# Side-chain replacements in a minibinder against a CHRD domain

The target is a CHRD domain-containing protein from an FCB group bacterium, and the sequence used may be only one domain of it. The site is a face of β-strands together with neighbouring loops. The binder, 79 residues long, meets it through helix 1, helix 3 and the loop after each.

Target sequence: MEAEIQEVPLHLEVDNVKAKQVLTFKAHLSGDQEVPPAETNATGQTNFKLSKDGMELEYKLIVANIENVRMAHIHVAPVGVNGGVVAWLYPDGPPPQTIPGRTDGILTQGTITAGDLVGDLEGGSLQDLVDLMTAGQTYVNVHTDQFPGGEIRGQISANNKK

Starting binder: DEDENAEEATTIFLDKLFKLYNENDDPDEDDFEEMVKEVKKLIKKYLSDEELQEEAFKQFLEILEFLFFDFDDDDFFFN

Predicted starting complex, target first:
Amino acid sequence: MEAEIQEVPLHLEVDNVKAKQVLTFKAHLSGDQEVPPAETNATGQTNFKLSKDGMELEYKLIVANIENVRMAHIHVAPVGVNGGVVAWLYPDGPPPQTIPGRTDGILTQGTITAGDLVGDLEGGSLQDLVDLMTAGQTYVNVHTDQFPGGEIRGQISANNKK
Amino acid sequence: DEDENAEEATTIFLDKLFKLYNENDDPDEDDFEEMVKEVKKLIKKYLSDEELQEEAFKQFLEILEFLFFDFDDDDFFFN
């Protein structure tokens, strides 16, 4: 009566493997990563976290030794290439808002959803952005009065859990 | 000049913090505790006015907590 019982338990292990996804990302921003390079001592750090349901991408951006910040974005391009804006980090949407003077510390934090995507990703899914971030095809930069095309830039990379 | 000293301490602190996050994928509670020690050391080295030391400590700790506290999906930080 119980001749065919041996094969039931395997599907639970497969379900565990399917639940894994890269959830966090980072970028270190510097002037030498801009195209063309910007001569500046300013630096920055941004961290991202994708929510478990994949519907929200949280971000934090900190800067050092930077003046007259105008705006900050996620762009789509590989290292060494300039690309279009696909999401706003500071302010959380247009128009630009200049912070007069020096900023050291917290510039911005927030959450990006599919509705916040602009440019080539407008009308797409948040997963479209996350896939590009995972592939190393996105960067963050910060625009200032002195460097309207960008003062500091960093390629976004996925973190590896250990 | 205490203002210049505070700016230099801030620059050094942020450089160390950014290097930590750029060089490590998942900084942890031990890294946070080490950064708190670095903050205290920098403040003591660069500032002599007790009120300015307290203000700098509060500012640097706020930045540390901002980066180390997760968006509520991670048990990385204490309470």

All structures and changes in binding described here are computed predictions, not measurements. Each mutant is made from, and compared with, the best design so far, initially the starting binder.

## L14F/I63L

Binder Leu14 rests on target Ala64 and Asp104, and binder Ile63 on target Gly105. The mutant is level by the score and is not kept. Both new side chains retain these contacts and reach target Ile62, while Phe14 also meets Gly105. This patch seems to accept other hydrophobic shapes.

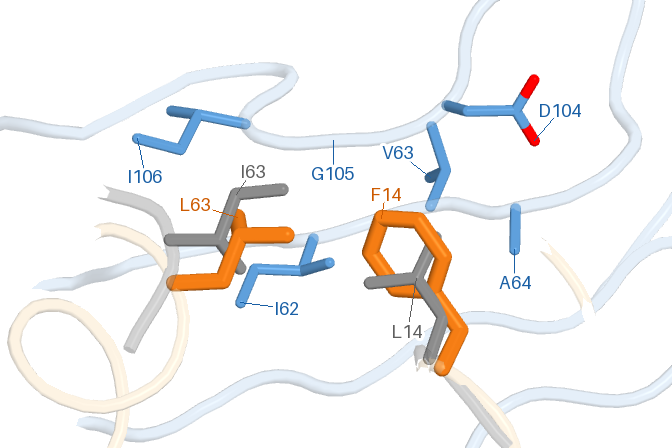
L14F/I63L beside target Ile62, Ala64, Asp104 and Gly105, with old side chains gray, new ones orange and target residues blue. Only one of the repeated predictions is pictured each time, with dashes for its possible hydrogen bonds; the text goes by what most predictions agree on, which may be fewer bonds.

## L14F/F18K

The Leu14 replacement is now paired with one at binder Phe18, which covers target His28, Thr43, Gly44, Gln45 and Ile62 to Ala64. The modelled interface deteriorates sharply, and no reliable pose emerges. Since Phe14 is tolerated in the previous mutant, the likelier cause is lysine's charge on a surface that an aromatic ring had covered.

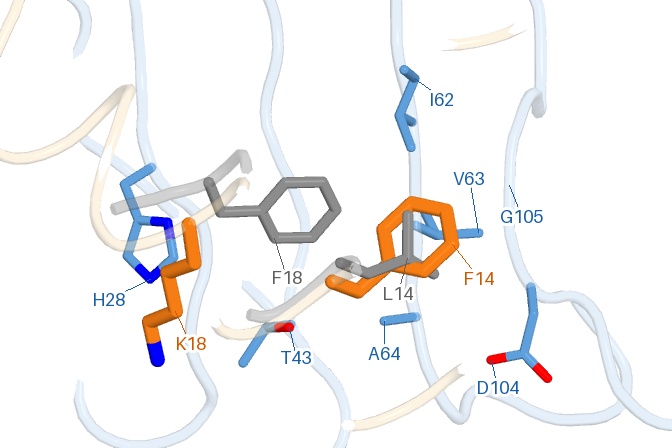
L14F/F18K laid onto the earlier pose, near target His28, Thr43, Ile62, Ala64 and Asp104.

## D25Q/F66N/L67E

Binder Asp25 forms a salt bridge with target Lys26 and hydrogen-bonds to the Asn160 backbone. Binder Phe66 lies against target Lys60, Ile62, Ile106 and Gln109, and binder Leu67 against Ile62. This mutant is far inferior by the score and cannot be placed with confidence. Losing the hydrophobic cover over Ile62 may matter, although the replacements cannot be separated.

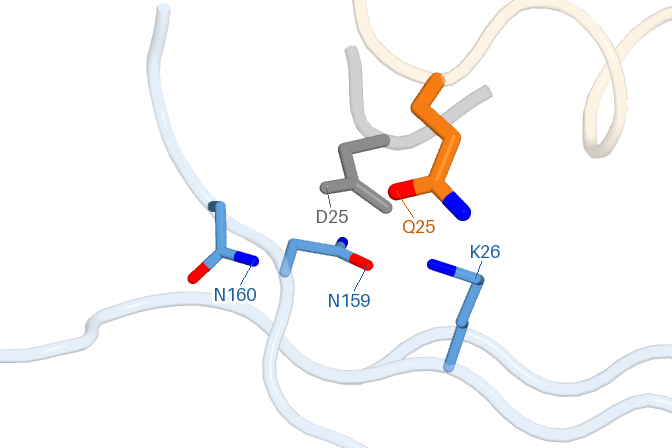
D25Q laid onto the earlier pose, with target Lys26, Asn159 and Asn160.

## L14Q/L67I/D73N

Binder Leu14 touches target Ala64 and Asp104, binder Leu67 touches target Ile62, and binder Asp73 grazes target Lys49. The modelled interface deteriorates. Gln14 gains a hydrogen bond to Asp104 and Ile67 a backbone one to target Asn47, but the salt bridge from binder Glu7 to target Arg102 disappears. The new bonds may not repay the cost of burying a polar amide.

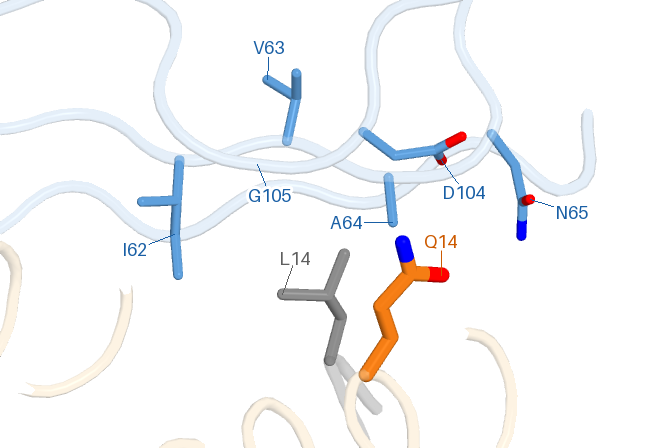
L14Q beside target Ile62, Ala64, Asp104 and Gly105.

## Y21K/D73E

Binder Tyr21 lies on target Gln45 and Asn47, while binder Asp73 is peripheral. By the score, the mutant is much inferior. The binder shifts, Lys21 only brushes Gln45, and Glu73 hardly reaches target Leu23. A flexible, charged chain is probably a poor substitute for a flat ring on these strands.

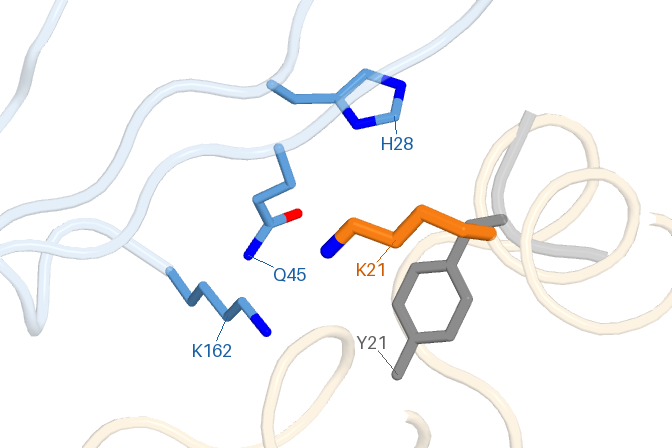
Y21K near target His28 and Gln45, with the old binder laid onto the new pose.

## D25K/D73N

Binder Asp25 engages target Lys26, Asn159 and Asn160, and binder Asp73 skims target Lys49. The result is inferior by the score. Lys25 keeps only faint contact with Lys26 and Asn160, and Asn73 has no stable partner. Placing a positive charge beside Lys26 is a plausible cause.

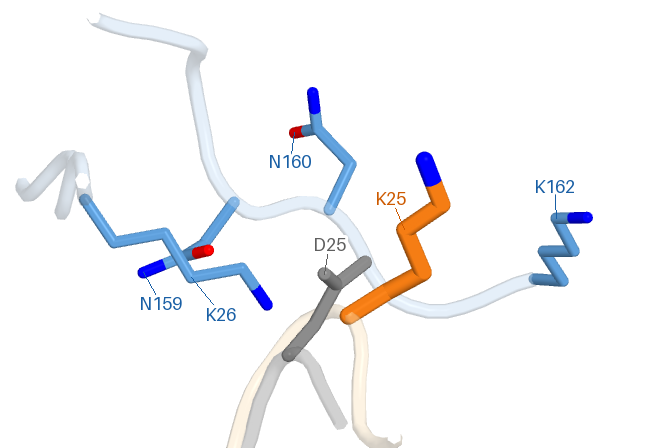
D25K with target Lys26, Asn159 and Asn160.

## Y21F/D26E

Binder Tyr21 contacts target Gln45 and Asn47, and binder Asp26 just reaches target Lys161. The modelled interface improves, and both replacements are carried forward. Phe21 stays on Gln45, while Glu26 grazes target Lys162. A ring without its hydroxyl may be easier to bury, but the contacts offer no clear explanation.

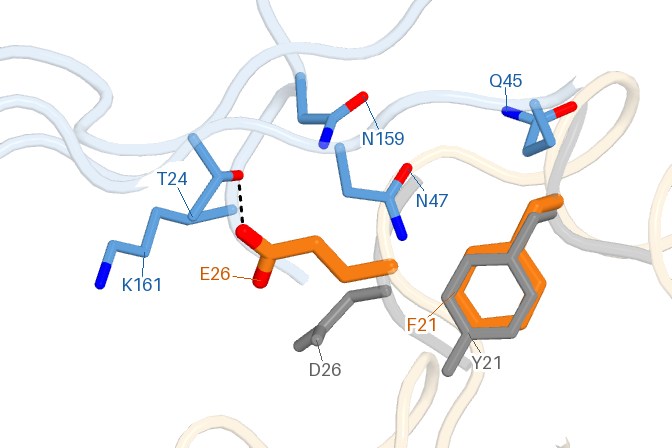
Y21F/D26E near target Gln45, Asn47, Asn159 and Lys161.

## L14M/N22V

Binder Leu14 sits on target Ala64 and Asp104, and binder Asn22 on target His28. The mutant proves far inferior by the score. Both new residues keep those partners, but binder Phe18 loses His28 and Gln45. Helix 1 may sit differently, perhaps because β-branched valine suits a helix poorly.

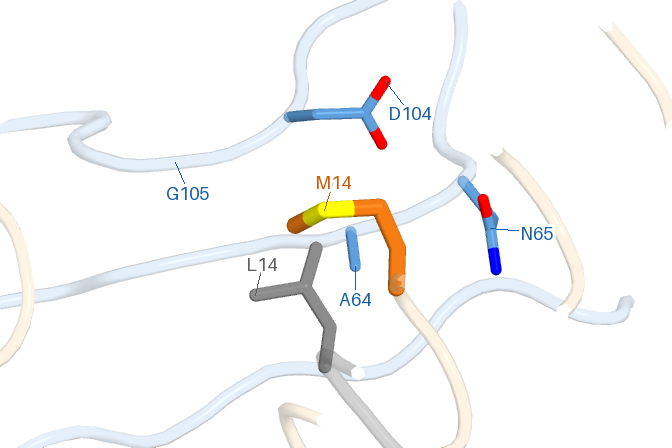
L14M near target Ala64, Asn65 and Asp104, with the old binder laid onto the new pose.

## E7W/F18I

Binder Glu7 pairs with target Arg102, and binder Phe18 spans the strands from target His28 to Ala64. The modelled interface deteriorates badly. Trp7 touches Arg102 and Asp104 but cannot form a salt bridge, and Ile18 loses Ile62, Val63 and Ala64. Isoleucine looks too short to span this patch, though either replacement could contribute.

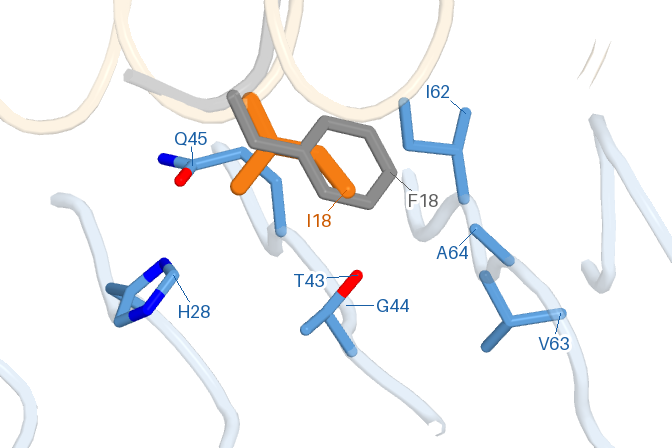
F18I with target His28, Thr43, Gln45, Ile62 and Ala64.

## D25L/D70Y

Binder Asp25 and Asp70 form salt bridges with target Lys26 and Lys49, respectively. This mutant scores as far inferior. The pose moves, Leu25 touches Lys26 and Asn159 without polar bonds, and Tyr70 finds no lasting contact. Removing polar anchors from both loops probably loosens the fit.

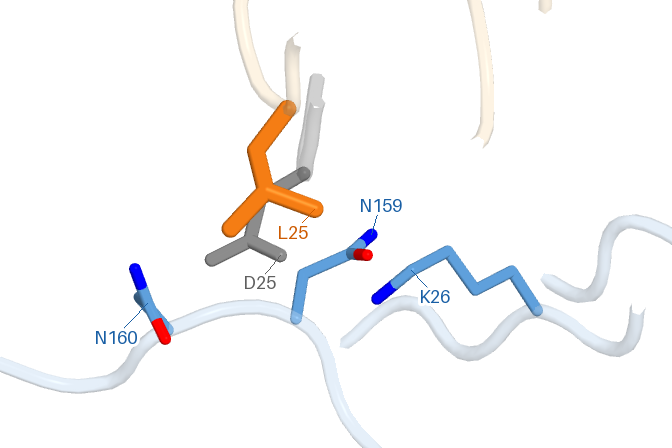
D25L beside target Lys26, Asn159 and Asn160.

## F18M/Q59K

Binder Phe18 covers target His28, Thr43 to Gln45 and Ile62 to Ala64, whereas binder Gln59 has no regular partner. The mutant is superior by the score and becomes the best design so far. Met18 keeps all these contacts except Ala64, Lys59 stays clear of the target, and binder Leu14 gains target Gly105. Long, flexible methionine may let the helix settle, but an indirect effect of Lys59 remains possible.

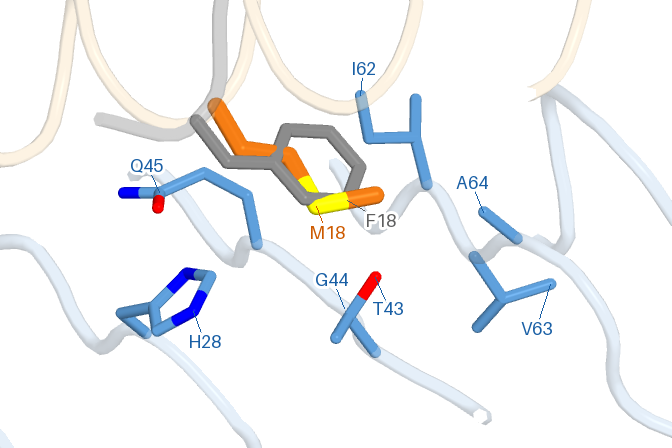
F18M against target His28, Thr43, Gln45, Ile62 and Val63.

## N22Y/F66S

Binder Asn22 touches target His28, and binder Phe66 lies among target Lys60, Ile62, Ile106 and Gln109. A large deterioration of the modelled interface follows. Tyr22 still meets His28, but Ser66 retains only the backbone hydrogen bond to Lys60. The lost aromatic packing is the most evident explanation.

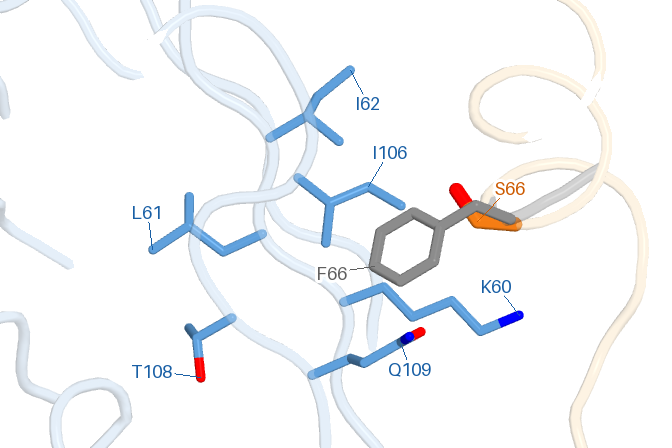
F66S with target Lys60, Ile62, Ile106 and Gln109.

## M18E/F21M

Binder Met18 reaches from target His28 to Val63, and binder Phe21 lies on target Gln45 and Asn47. The mutant is greatly inferior by the score, with no dependable pose. Together with the lysine mutant, this suggests that position 18 rejects either charge, although losing the ring at 21 may add to the effect.

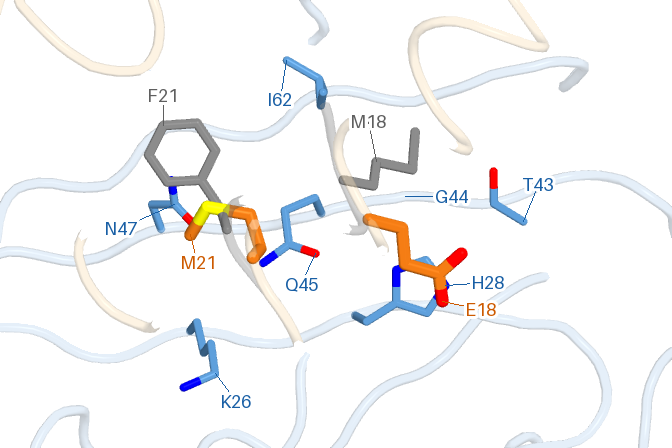
M18E/F21M laid onto the earlier pose, near target His28, Gln45, Asn47 and Ile62.

## D25N/F77L

Binder Asp25 pairs with target Lys26, while binder Phe77 makes no consistent contact. The modelled interface holds about steady, so the mutant is not adopted. Asn25 hydrogen-bonds to Lys26 and still touches target Asn159 and Asn160, and Leu77 remains uninvolved. A short polar side chain apparently serves here even without a charge.

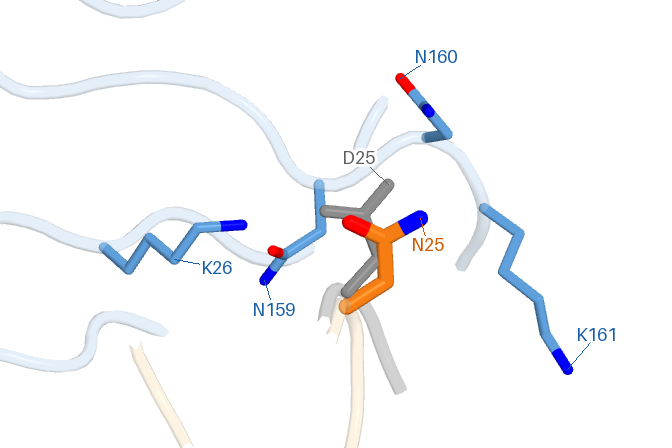
D25N beside target Lys26, Asn159 and Asn160.

## D25E/F68E/F69L

Binder Asp25 bridges to target Lys26, and the backbone of binder Phe68 bonds to target Lys60. Binder Phe69 contacts target Asn47 to Lys49, Glu58 and Lys60. By the score, this combination is inferior. Glu25 keeps the charge yet loses the salt bridge, Glu68 scarcely meets Lys60, and Leu69 has no stable contact. Glutamate may be too long for position 25, though the other losses could matter as much.

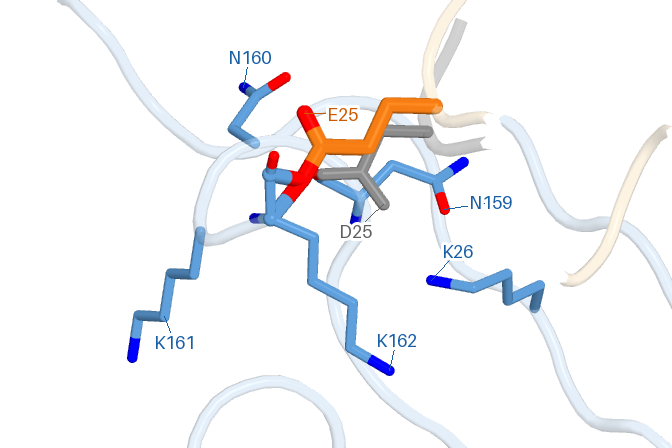
D25E near target Lys26, Asn159 and Asn160.

## E7R/M18F/F69S

Binder Glu7 pairs with target Arg102, binder Met18 covers the strands around target Gly44, and binder Phe69 reaches from target Asn47 to Lys60. The score is essentially unchanged, and the best design so far stands. Arg7 faces the like charge of Arg102, Phe18 regains target Ala64, and Ser69 hydrogen-bonds to Lys60. Gains and losses may cancel, but the salt bridge to Arg102 appears dispensable in this combination.

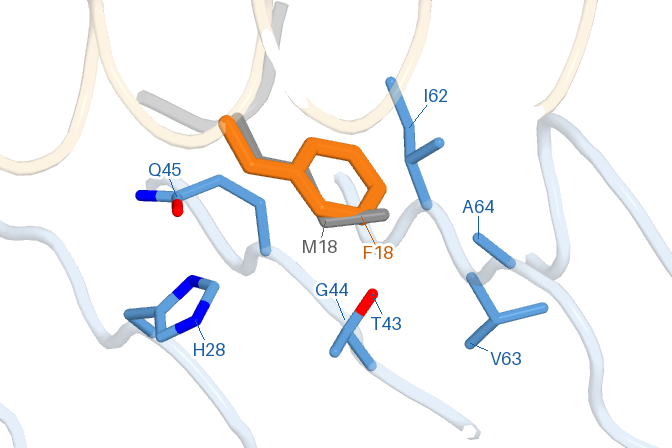
M18F against target His28, Thr43, Gln45, Ile62 and Ala64.

## D3E/L67M/F69S

Binder Asp3 has no steady partner, binder Leu67 contacts target Asn47 and Ile62, and binder Phe69 lies across target Asn47 to Lys49, Glu58 and Lys60. The modelled interface improves, and all three replacements are kept. Glu3 stays off the target, Met67 holds Ile62, and Ser69 bonds to Lys60 through both backbone and side chain. Serine may free room for binder Phe71, which covers Phe69's former partners in this model, but no mutant isolates that effect.

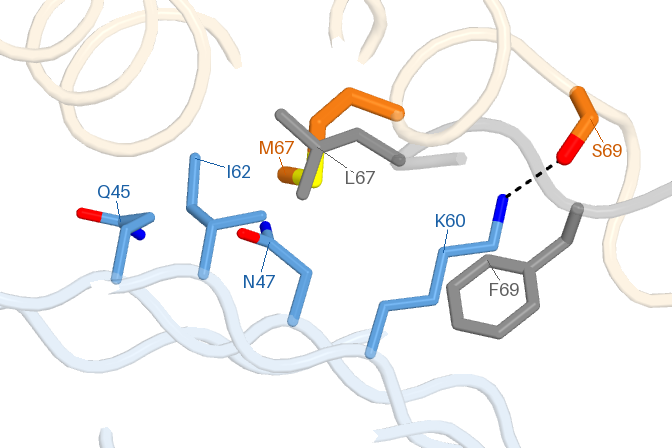
L67M/F69S near target Asn47, Lys60 and Ile62, with the old binder laid onto the new pose.

## The resulting design

The best design overall carries D3E/F18M/Y21F/D26E/Q59K/L67M/F69S. It is far superior to the starting binder by the score, and its interface is predicted with confidence.

Final binder: DEEENAEEATTIFLDKLMKLFNENDEPDEDDFEEMVKEVKKLIKKYLSDEELQEEAFKKFLEILEFMFSDFDDDDFFFN

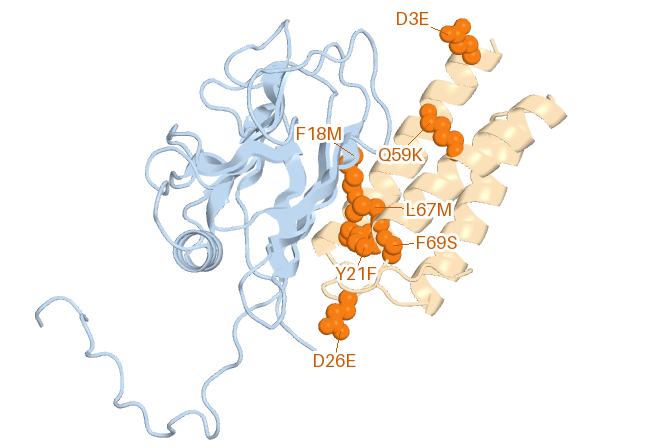
The final complex, with the target pale blue, the binder pale orange and side chains that differ from the start as orange spheres.

## What this target wants from a binder

The predictions favor hydrophobic cover over the strands around target Ile62, though every inference rests on combined replacements. Binder position 18 suits methionine or phenylalanine, which reach from target His28 to Val63. Position 14 accepts leucine or phenylalanine, and position 67 leucine or methionine. Aromatic rings are favored at 21, beside target Asn47, and at 66, among target Lys60, Ile62 and Ile106. Binder Phe71 also packs broadly but is never varied.

At the edges, the models favor aspartate or asparagine at binder position 25, facing target Lys26, and accommodate serine at 69, bonding to target Lys60. Binder Glu7 pairs with target Arg102 but seems less critical.

The predictions argue against a charge or a short branched chain at binder position 18, small polar residues at 66, loss of the ring at 21, and longer or hydrophobic side chains at 25. Asn22 is also best left alone, since both mutants that replace it fare much worse in the models.